The target was a protein from Bacteria candidate phyla, annotated as containing an Activator of Hsp90 ATPase homologue 1/2-like C-terminal domain.

Target sequence: MKSLKQTYIINAPVKEVWKALTDPKYIEGWGAGKCVMDEKEGTNFSLWGESIWGRNTKVVSGKLLIQDWYSDETPKWKSPSIVTFELVEENGNTKLDLTQENIPEKDFQNIFDGWKDYYVGPLKAFVESKN

Starting binder, an 88-residue minibinder: MREMEEFFERQRARFARMLPGSDREKLEYLLELARRLYEEAMRGDGREIYREIIEYARKEFPEEAYRSVRLQLKRMWYYLLAARARRQ

This is the structural model for those sequences.
């Protein structure tokens, strides 16, 4: 099992970045397809029409989101990976620290690259284009 | 141009990891279809080619590989649609 860590500087207020993680309209806007998401701790979520799913395990609005993650790339009953988003606002910009733990070795590189290509990368472009 | 070529090279590597060691002809055909998806999504929405790729993958790959390819194609297609919408 492997872990990853990535840091992004997003030229948008933390409130906008938080919406992009937790508001279905924003999530669909940056490209995560049909989704179910609520920023309430303990709730289930899904992205890309149930191809990725899990549970919001810790929520501190605008600061911290921890999720259990499952995907079509892994059997449904295996242990989840754990994804953590930490946000800090600095001078109107947002520093987003992403970690993911408990990643199967065979999937690591595709998952690592996928965060930039299909999640945080598109998310960054989306919120920056709004203002 | 250069950024998009780098994107497709990463997708080639990603698909190759999903389809280890076996059917190079199927991998190359899948990549050809993915390039058509890009062109159609940028021009319109690419729904028809997306459906064709999903059907191809369902028929040609074992279930585990199909699920991984399906996830990747969904993410690619939605990414392209979102990118086009921002460009408009």
């Amino acid at each position: 099992m492997k872990s990853l860590k990535q840091t992004y500087i997003i030229n948008a207020p933390v409130k906008e970045v938080w919406k992009a993680l937790t508001d279905p309209k924003y999530i669909e806007g940056w490209g995560a397809g049909k989704c179910v998401m609520d920023e309430k701790e303990g709730t289930n979520f899904s992205l890309w029409g149930e191809s990725i799913w899990g549970r919001n395990t810790k929520v501190v609005s605008g600061k911290l989101l921890i999720q259990d993650w499952y995907s079509d790339e892994t059997p449904k009953w295996k242990s989840p990976s754990i994804v953590t988003f930490e946000l800090v606002e600095e001078n109107g910009n947002t520093k987003l620290d992403l970690t993911q733990e408990n990643i199967p070795e065979k999937d690591f590189q595709n998952i690592f690259d996928g965060w930039k290509d299909y999640y945080v990368g598109p998310l960054k472009a989306f919120v920056e284009s709004k203002n | 141009m250069r950024e998009m070529e780098e994107f497709f090279e990463r997708q080639r590597a990603r698909f190759a990891r999903m389809l280890p060691g076996s059917d190079r002809e199927k991998l190359e055909y899948l990549l050809e279809l993915a390039r058509r998806l890009y062109e159609e999504a940028m021009r319109g929405d690419g729904r028809e080619i997306y459906r064709e790729i999903i059907e191809y993958a369902r028929k040609e790959f074992p279930e585990e590989a199909y699920r991984s390819v399906r996830l990747q194609l969904k993410r690619m297609w939605y990414y392209l649609l979102a990118a086009r919408a921002r460009r408009q």

The site combined a helical surface of the target, including Trp30, Asn110, Asp113, Asp117 and Tyr118, with strand residues Ser51 and Ile52 and loop residues Trp48, Asp72 and Glu73. The binder approached it with helices 1 and 4. All structures and effects reported here were predicted by a structural model and, although plausible, were not verified experimentally.

## Variant 1: R17K

Binder Arg17, in helix 1, lay against target Gln109 and Asn110, hydrogen-bonded to Asn110 and formed a salt bridge with Asp113. The swap to lysine was predicted to impair binding. Of these contacts, only the salt bridge survived. Positive charge alone was apparently insufficient, probably because arginine's broad guanidinium group can engage several neighbours at once.

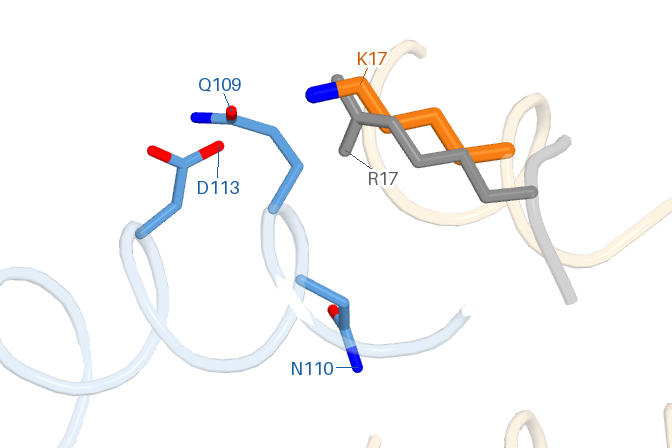
R17K beside target Gln109, Asn110 and Asp113, with the old side chain in gray, the new one in orange and target residues in blue. These views use one predicted model apiece and draw its polar contacts as dashes; the description keeps to bonds found in a majority of the models.

## Variant 2: R75D

In helix 4, binder Arg75 rested against target Trp48 and Tyr118. With aspartate there, predicted affinity decreased sharply, and the model could not place the binder reliably. A short, charged side chain would probably cover these aromatic rings poorly and be costly to bury.

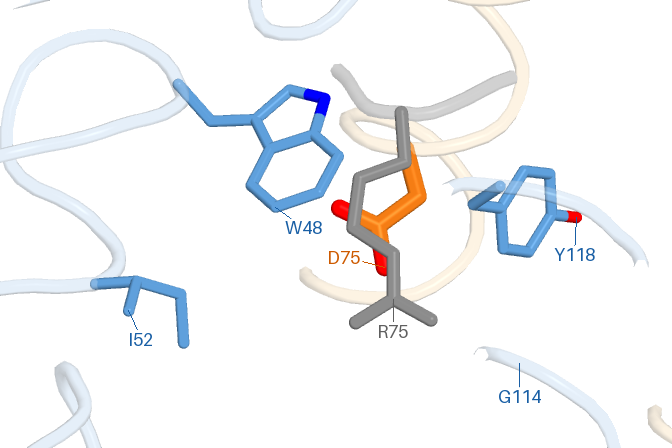
R75D with target Trp48, Ile52, Gly114 and Tyr118.

## Variant 3: R14P

Binder Arg14, in helix 1, contacted target Asn110, made a backbone hydrogen bond to it and paired with Asp117. The proline variant was far less likely to bind, by the model. No dependable arrangement of the complex emerged. Proline cannot form the salt bridge and, lacking a backbone NH, may also have distorted the helix.

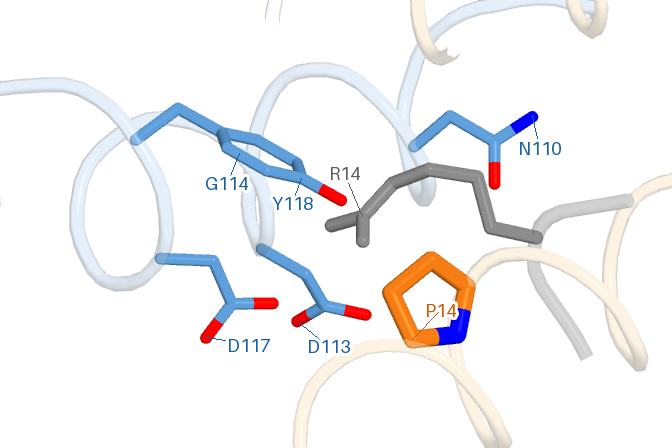
R14P with target Asn110, Asp113, Gly114, Asp117 and Tyr118.

## Variant 4: R14N/Y79R

These swaps replaced binder Arg14, the partner of target Asn110 and Asp117, and Tyr79 of helix 4, which lay on target Tyr118 and Pro122. Together they were predicted to weaken binding greatly, and the binder's position became uncertain. Shortening residue 14 or putting charge against a nonpolar patch could each have been responsible.

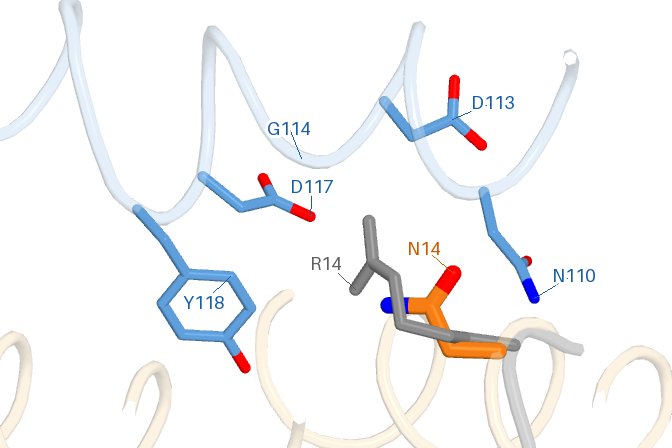
R14N, with the variant superimposed on the earlier design's pose, near target Asn110, Asp113, Asp117 and Tyr118.

## Variant 5: S68L/Y78F

In binder helix 4, Ser68 only grazed target Glu73, while Tyr78 covered Gly31, Gly33 and Trp48. The double variant was inferior to the baseline by the score. Leu68 settled against Glu73, Phe78 kept Gly33 and Trp48 but left Gly31, and binder Arg70 lost its salt bridge to target Asp72. Leucine may have suited its acidic neighbour poorly, but neither swap was tested alone.

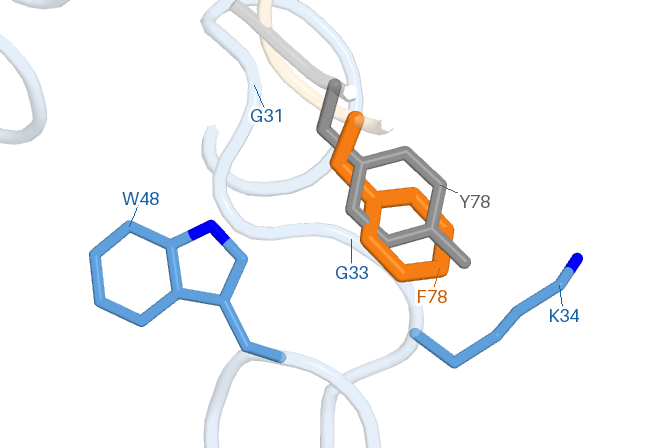
Y78F with target Gly31, Gly33, Lys34 and Trp48.

## Variant 6: Y78H

Here histidine alone replaced binder Tyr78, the ring lying on target Gly31, Gly33 and Trp48. Predicted affinity was essentially unchanged, and the baseline was retained. His78 touched only Trp48, and binder Phe7 lost contact with target Tyr118. Tyrosine's contacts with the glycines therefore seemed to contribute little.

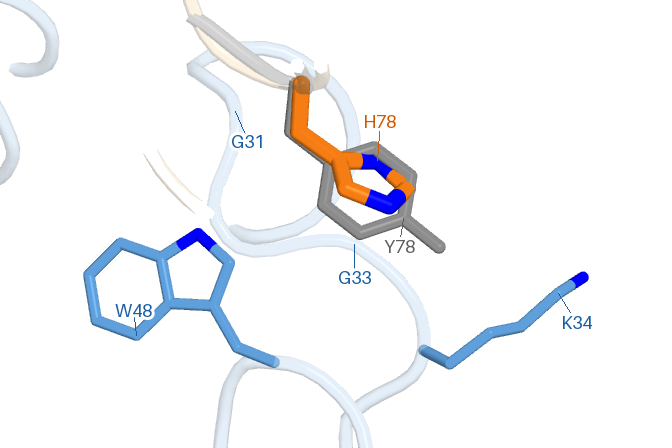
Y78H with target Gly31, Gly33, Lys34 and Trp48.

## Variant 7: R17H

Histidine took the place of binder Arg17, which had reached target Gln109, Asn110 and Asp113. The model rated this variant less likely to bind. His17 held no lasting contact with the target, and binder Lys74 lost its hydrogen bond to the Trp48 backbone. Being shorter and mostly neutral, histidine was presumably unable to bridge to Asp113.

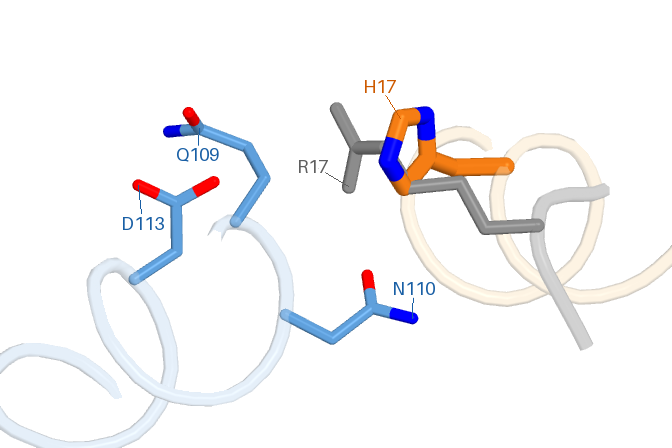
R17H with target Gln109, Asn110 and Asp113.

## Variant 8: Q72M/Y78Q

Binder Gln72, in helix 4, leaned on target Tyr118 and hydrogen-bonded to it, while Tyr78 met Gly31, Gly33 and Trp48. Swapping both was predicted to impair binding severely. The model found no trustworthy docking arrangement. Methionine would give up the polar contact and glutamine the aromatic ring, but the cause could not be assigned to either.

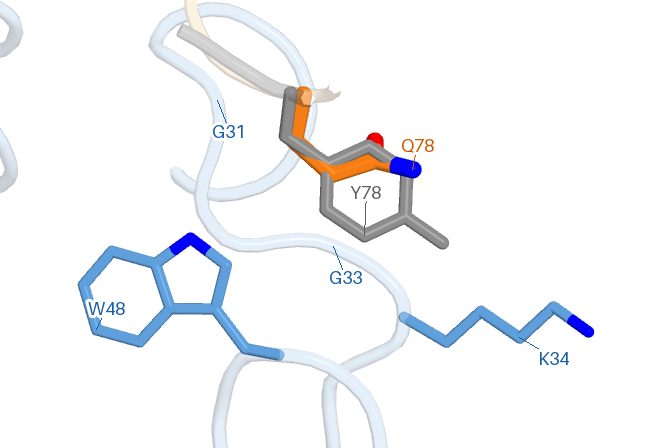
Y78Q with target Gly31, Gly33, Lys34 and Trp48.

## Variant 9: A82Y

The methyl group of binder Ala82, in helix 4, sat against target Trp30. Predicted affinity decreased when it became tyrosine. The new ring touched Glu28 and Gly31 instead, suggesting that it was too large for the space beside Trp30.

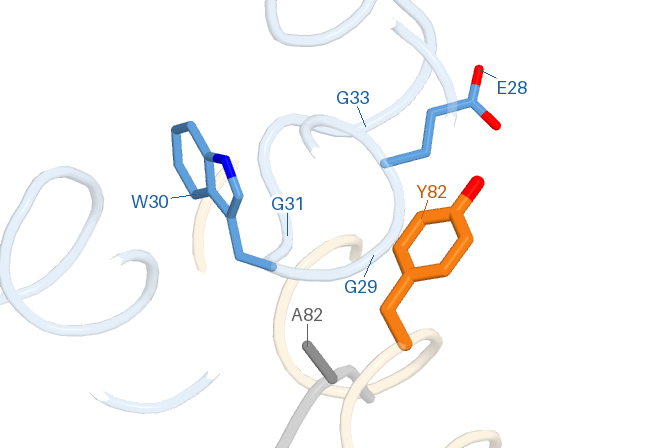
A82Y with target Glu28, Gly29, Trp30, Gly31 and Gly33.

## Variant 10: R75M

Methionine replaced binder Arg75, which lay against target Trp48 and Tyr118. This swap was predicted to improve binding, and the variant became the baseline. Met75 kept both aromatic contacts and added Ile52, while binder Ser68 gained a hydrogen bond to target Glu73. A long, flexible, uncharged side chain probably suited this hydrophobic patch better than either arginine or aspartate.

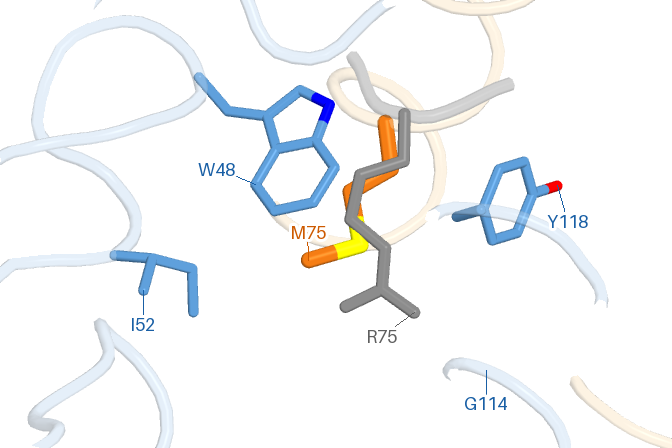
R75M with target Trp48, Ile52, Gly114 and Tyr118.

## Variant 11: R17A/R67G

Binder Arg17 engaged target Gln109, Asn110 and Asp113, whereas Arg67, in helix 4, now only brushed Asp72. By the score, the double variant was far inferior to the R75M baseline. Ala17 made no persistent target contact, and Gly67 scarcely reached Glu73. Binder Arg14 also lost its backbone hydrogen bond to target Asn110, and Ser68 parted from Glu73. The result agreed with the earlier swaps at position 17, although glycine might also have loosened helix 4.

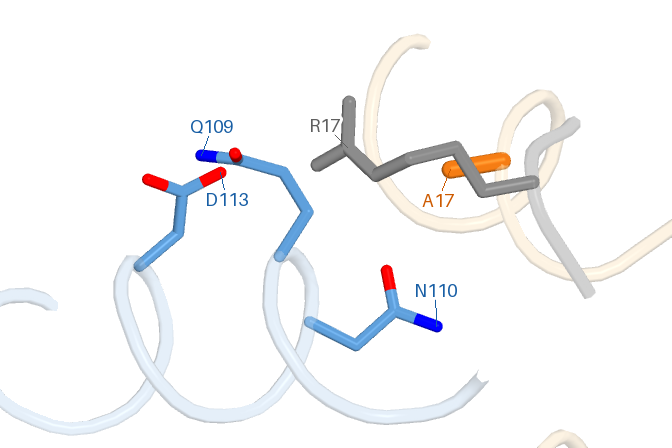
R17A with target Gln109, Asn110 and Asp113.

## Variant 12: Y78G

In the baseline, binder Tyr78 lay across target Gly33, Lys34 and Trp48. Swapping it for glycine was predicted to strengthen binding, and Y78G was carried forward with R75M. Gly78 made only glancing contact with Gly31, while binder Arg14 gained contact with target Tyr118 and lost its salt bridge to Asp117. The contacts did not readily explain the gain, though removing the ring may have let the binder settle differently.

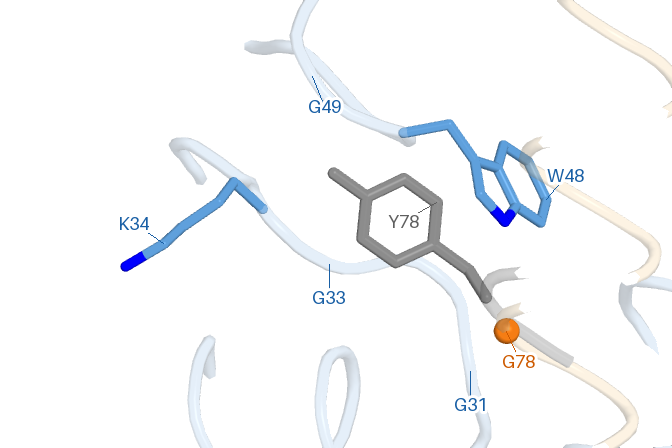
Y78G with target Gly31, Gly33, Lys34, Trp48 and Gly49.

## Variant 13: R86W

Near the end of helix 4, binder Arg86 touched target Ala125. With tryptophan, the design was less likely to bind, by the model. Trp86 spread over Trp30, Pro122, Ala125 and Phe126, and helix 1 gained bonds to Asp117. However, binder Arg70 lost its salt bridge to target Asp72, and Lys74 left Trp48. The bulky ring may have shifted helix 4, trading contacts along its length for local ones.

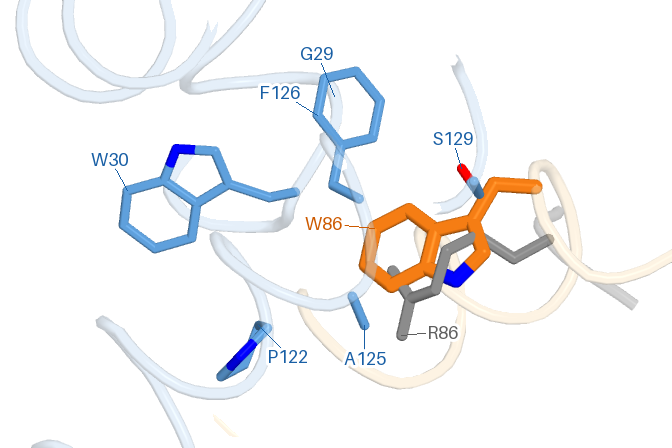
R86W with target Trp30, Pro122, Ala125, Phe126 and Ser129.

## Variant 14: L71V

Binder Leu71, in helix 4, nestled against target Ser51, Ile52 and Glu73. Valine left predicted affinity about the same and was not adopted. Val71 touched Ser51, Asp72 and Glu73, while binder Met75 took up contact with Ile52. Binder Arg14 regained its salt bridge to target Asp117, but Lys74 lost its hydrogen bond to Ser51. These changes may have roughly cancelled.

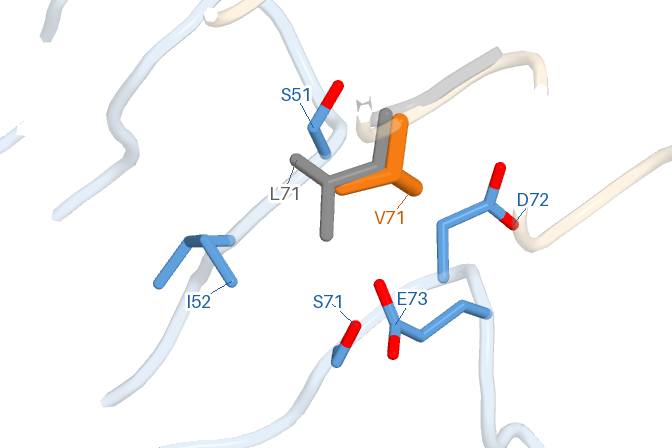
L71V with target Ser51, Ile52, Ser71, Asp72 and Glu73.

## Variant 15: S68R/Q72T

By this stage, binder Ser68 and Gln72 made only marginal contact with target Glu73 and Tyr118, respectively. Predicted affinity increased with the two swaps, which both entered the baseline. Arg68 lay along Glu73 and formed a salt bridge with Asp107, despite the like charge of nearby Lys106. Thr72 remained marginal, and binder Gln11 gained contacts with target Asp117 and Tyr118. Arginine plausibly complemented the acidic residues, although its effect was not separated from that of threonine.

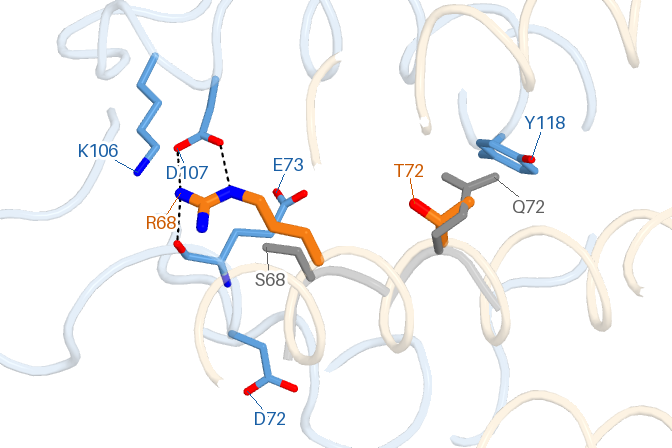
S68R/Q72T with target Asp72, Glu73, Lys106, Asp107 and Tyr118.

## Variant 16: R14F/R70E

Binder Arg14 contacted and hydrogen-bonded to target Asn110, and Arg70, in helix 4, paired with target Asp72. The combined swaps were predicted to weaken binding, so the baseline stood. Phe14 kept the hydrogen bond from its own backbone and touched Asn110, Asp113, Gly114 and Tyr118, but the bond to the Asn110 backbone disappeared. Glu70 had no stable target partner. Repulsion from Asp72 was a likely contributor, though Phe14 may have shared responsibility.

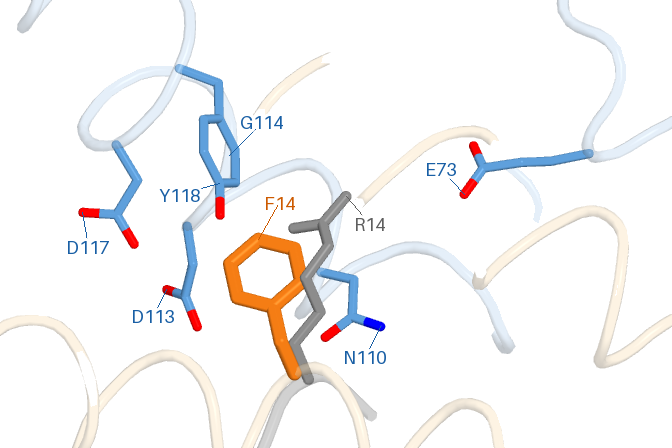
R14F with target Asn110, Asp113, Gly114, Asp117 and Tyr118.

## Final design and preferences of the site

The best design was variant 15, carrying S68R/Q72T/R75M/Y78G. It was far superior to the starting binder by the score, and its interface was modelled with confidence.

Final sequence: MREMEEFFERQRARFARMLPGSDREKLEYLLELARRLYEEAMRGDGREIYREIIEYARKEFPEEAYRRVRLTLKMMWGYLLAARARRQ

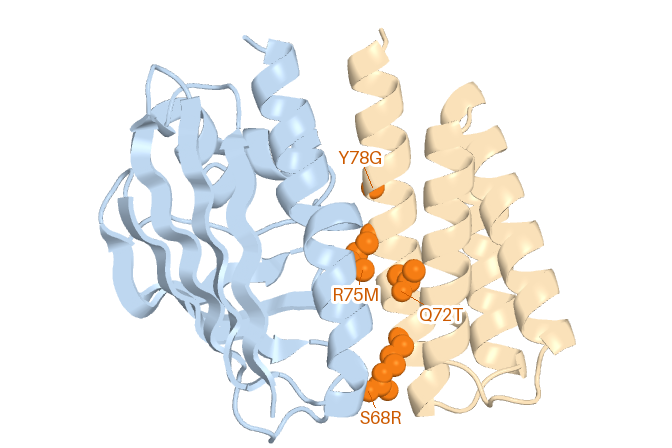
The final complex, with the target in pale blue, the binder in pale orange and side chains that differ from the start as orange spheres.

The predictions favored a nonpolar centre on helix 4, with binder Met75 against target Trp48 and Tyr118 and leucine or valine at position 71. Binder Phe7, Met76 and Tyr79 also gathered around Tyr118, though none was varied alone. Small residues were preferred at position 82, beside target Trp30, and at position 78, where tyrosine proved dispensable in the model.

Around this centre, the predictions favored long, basic side chains facing the target's acidic and amide groups. Binder Arg17, against target Asn110 and Asp113, had the clearest support. Every variant lacking Arg14, beside Asn110, also fared worse, while support for Arg68 near Asp107 and Arg70 near Asp72 came from paired swaps.

The predictions disfavored aspartate at position 75, proline at 14, shorter residues at 17 and, less certainly, glutamate at 70. Large aromatics at 82 and 86 were also best avoided, since touching more of the target did not in itself raise predicted affinity.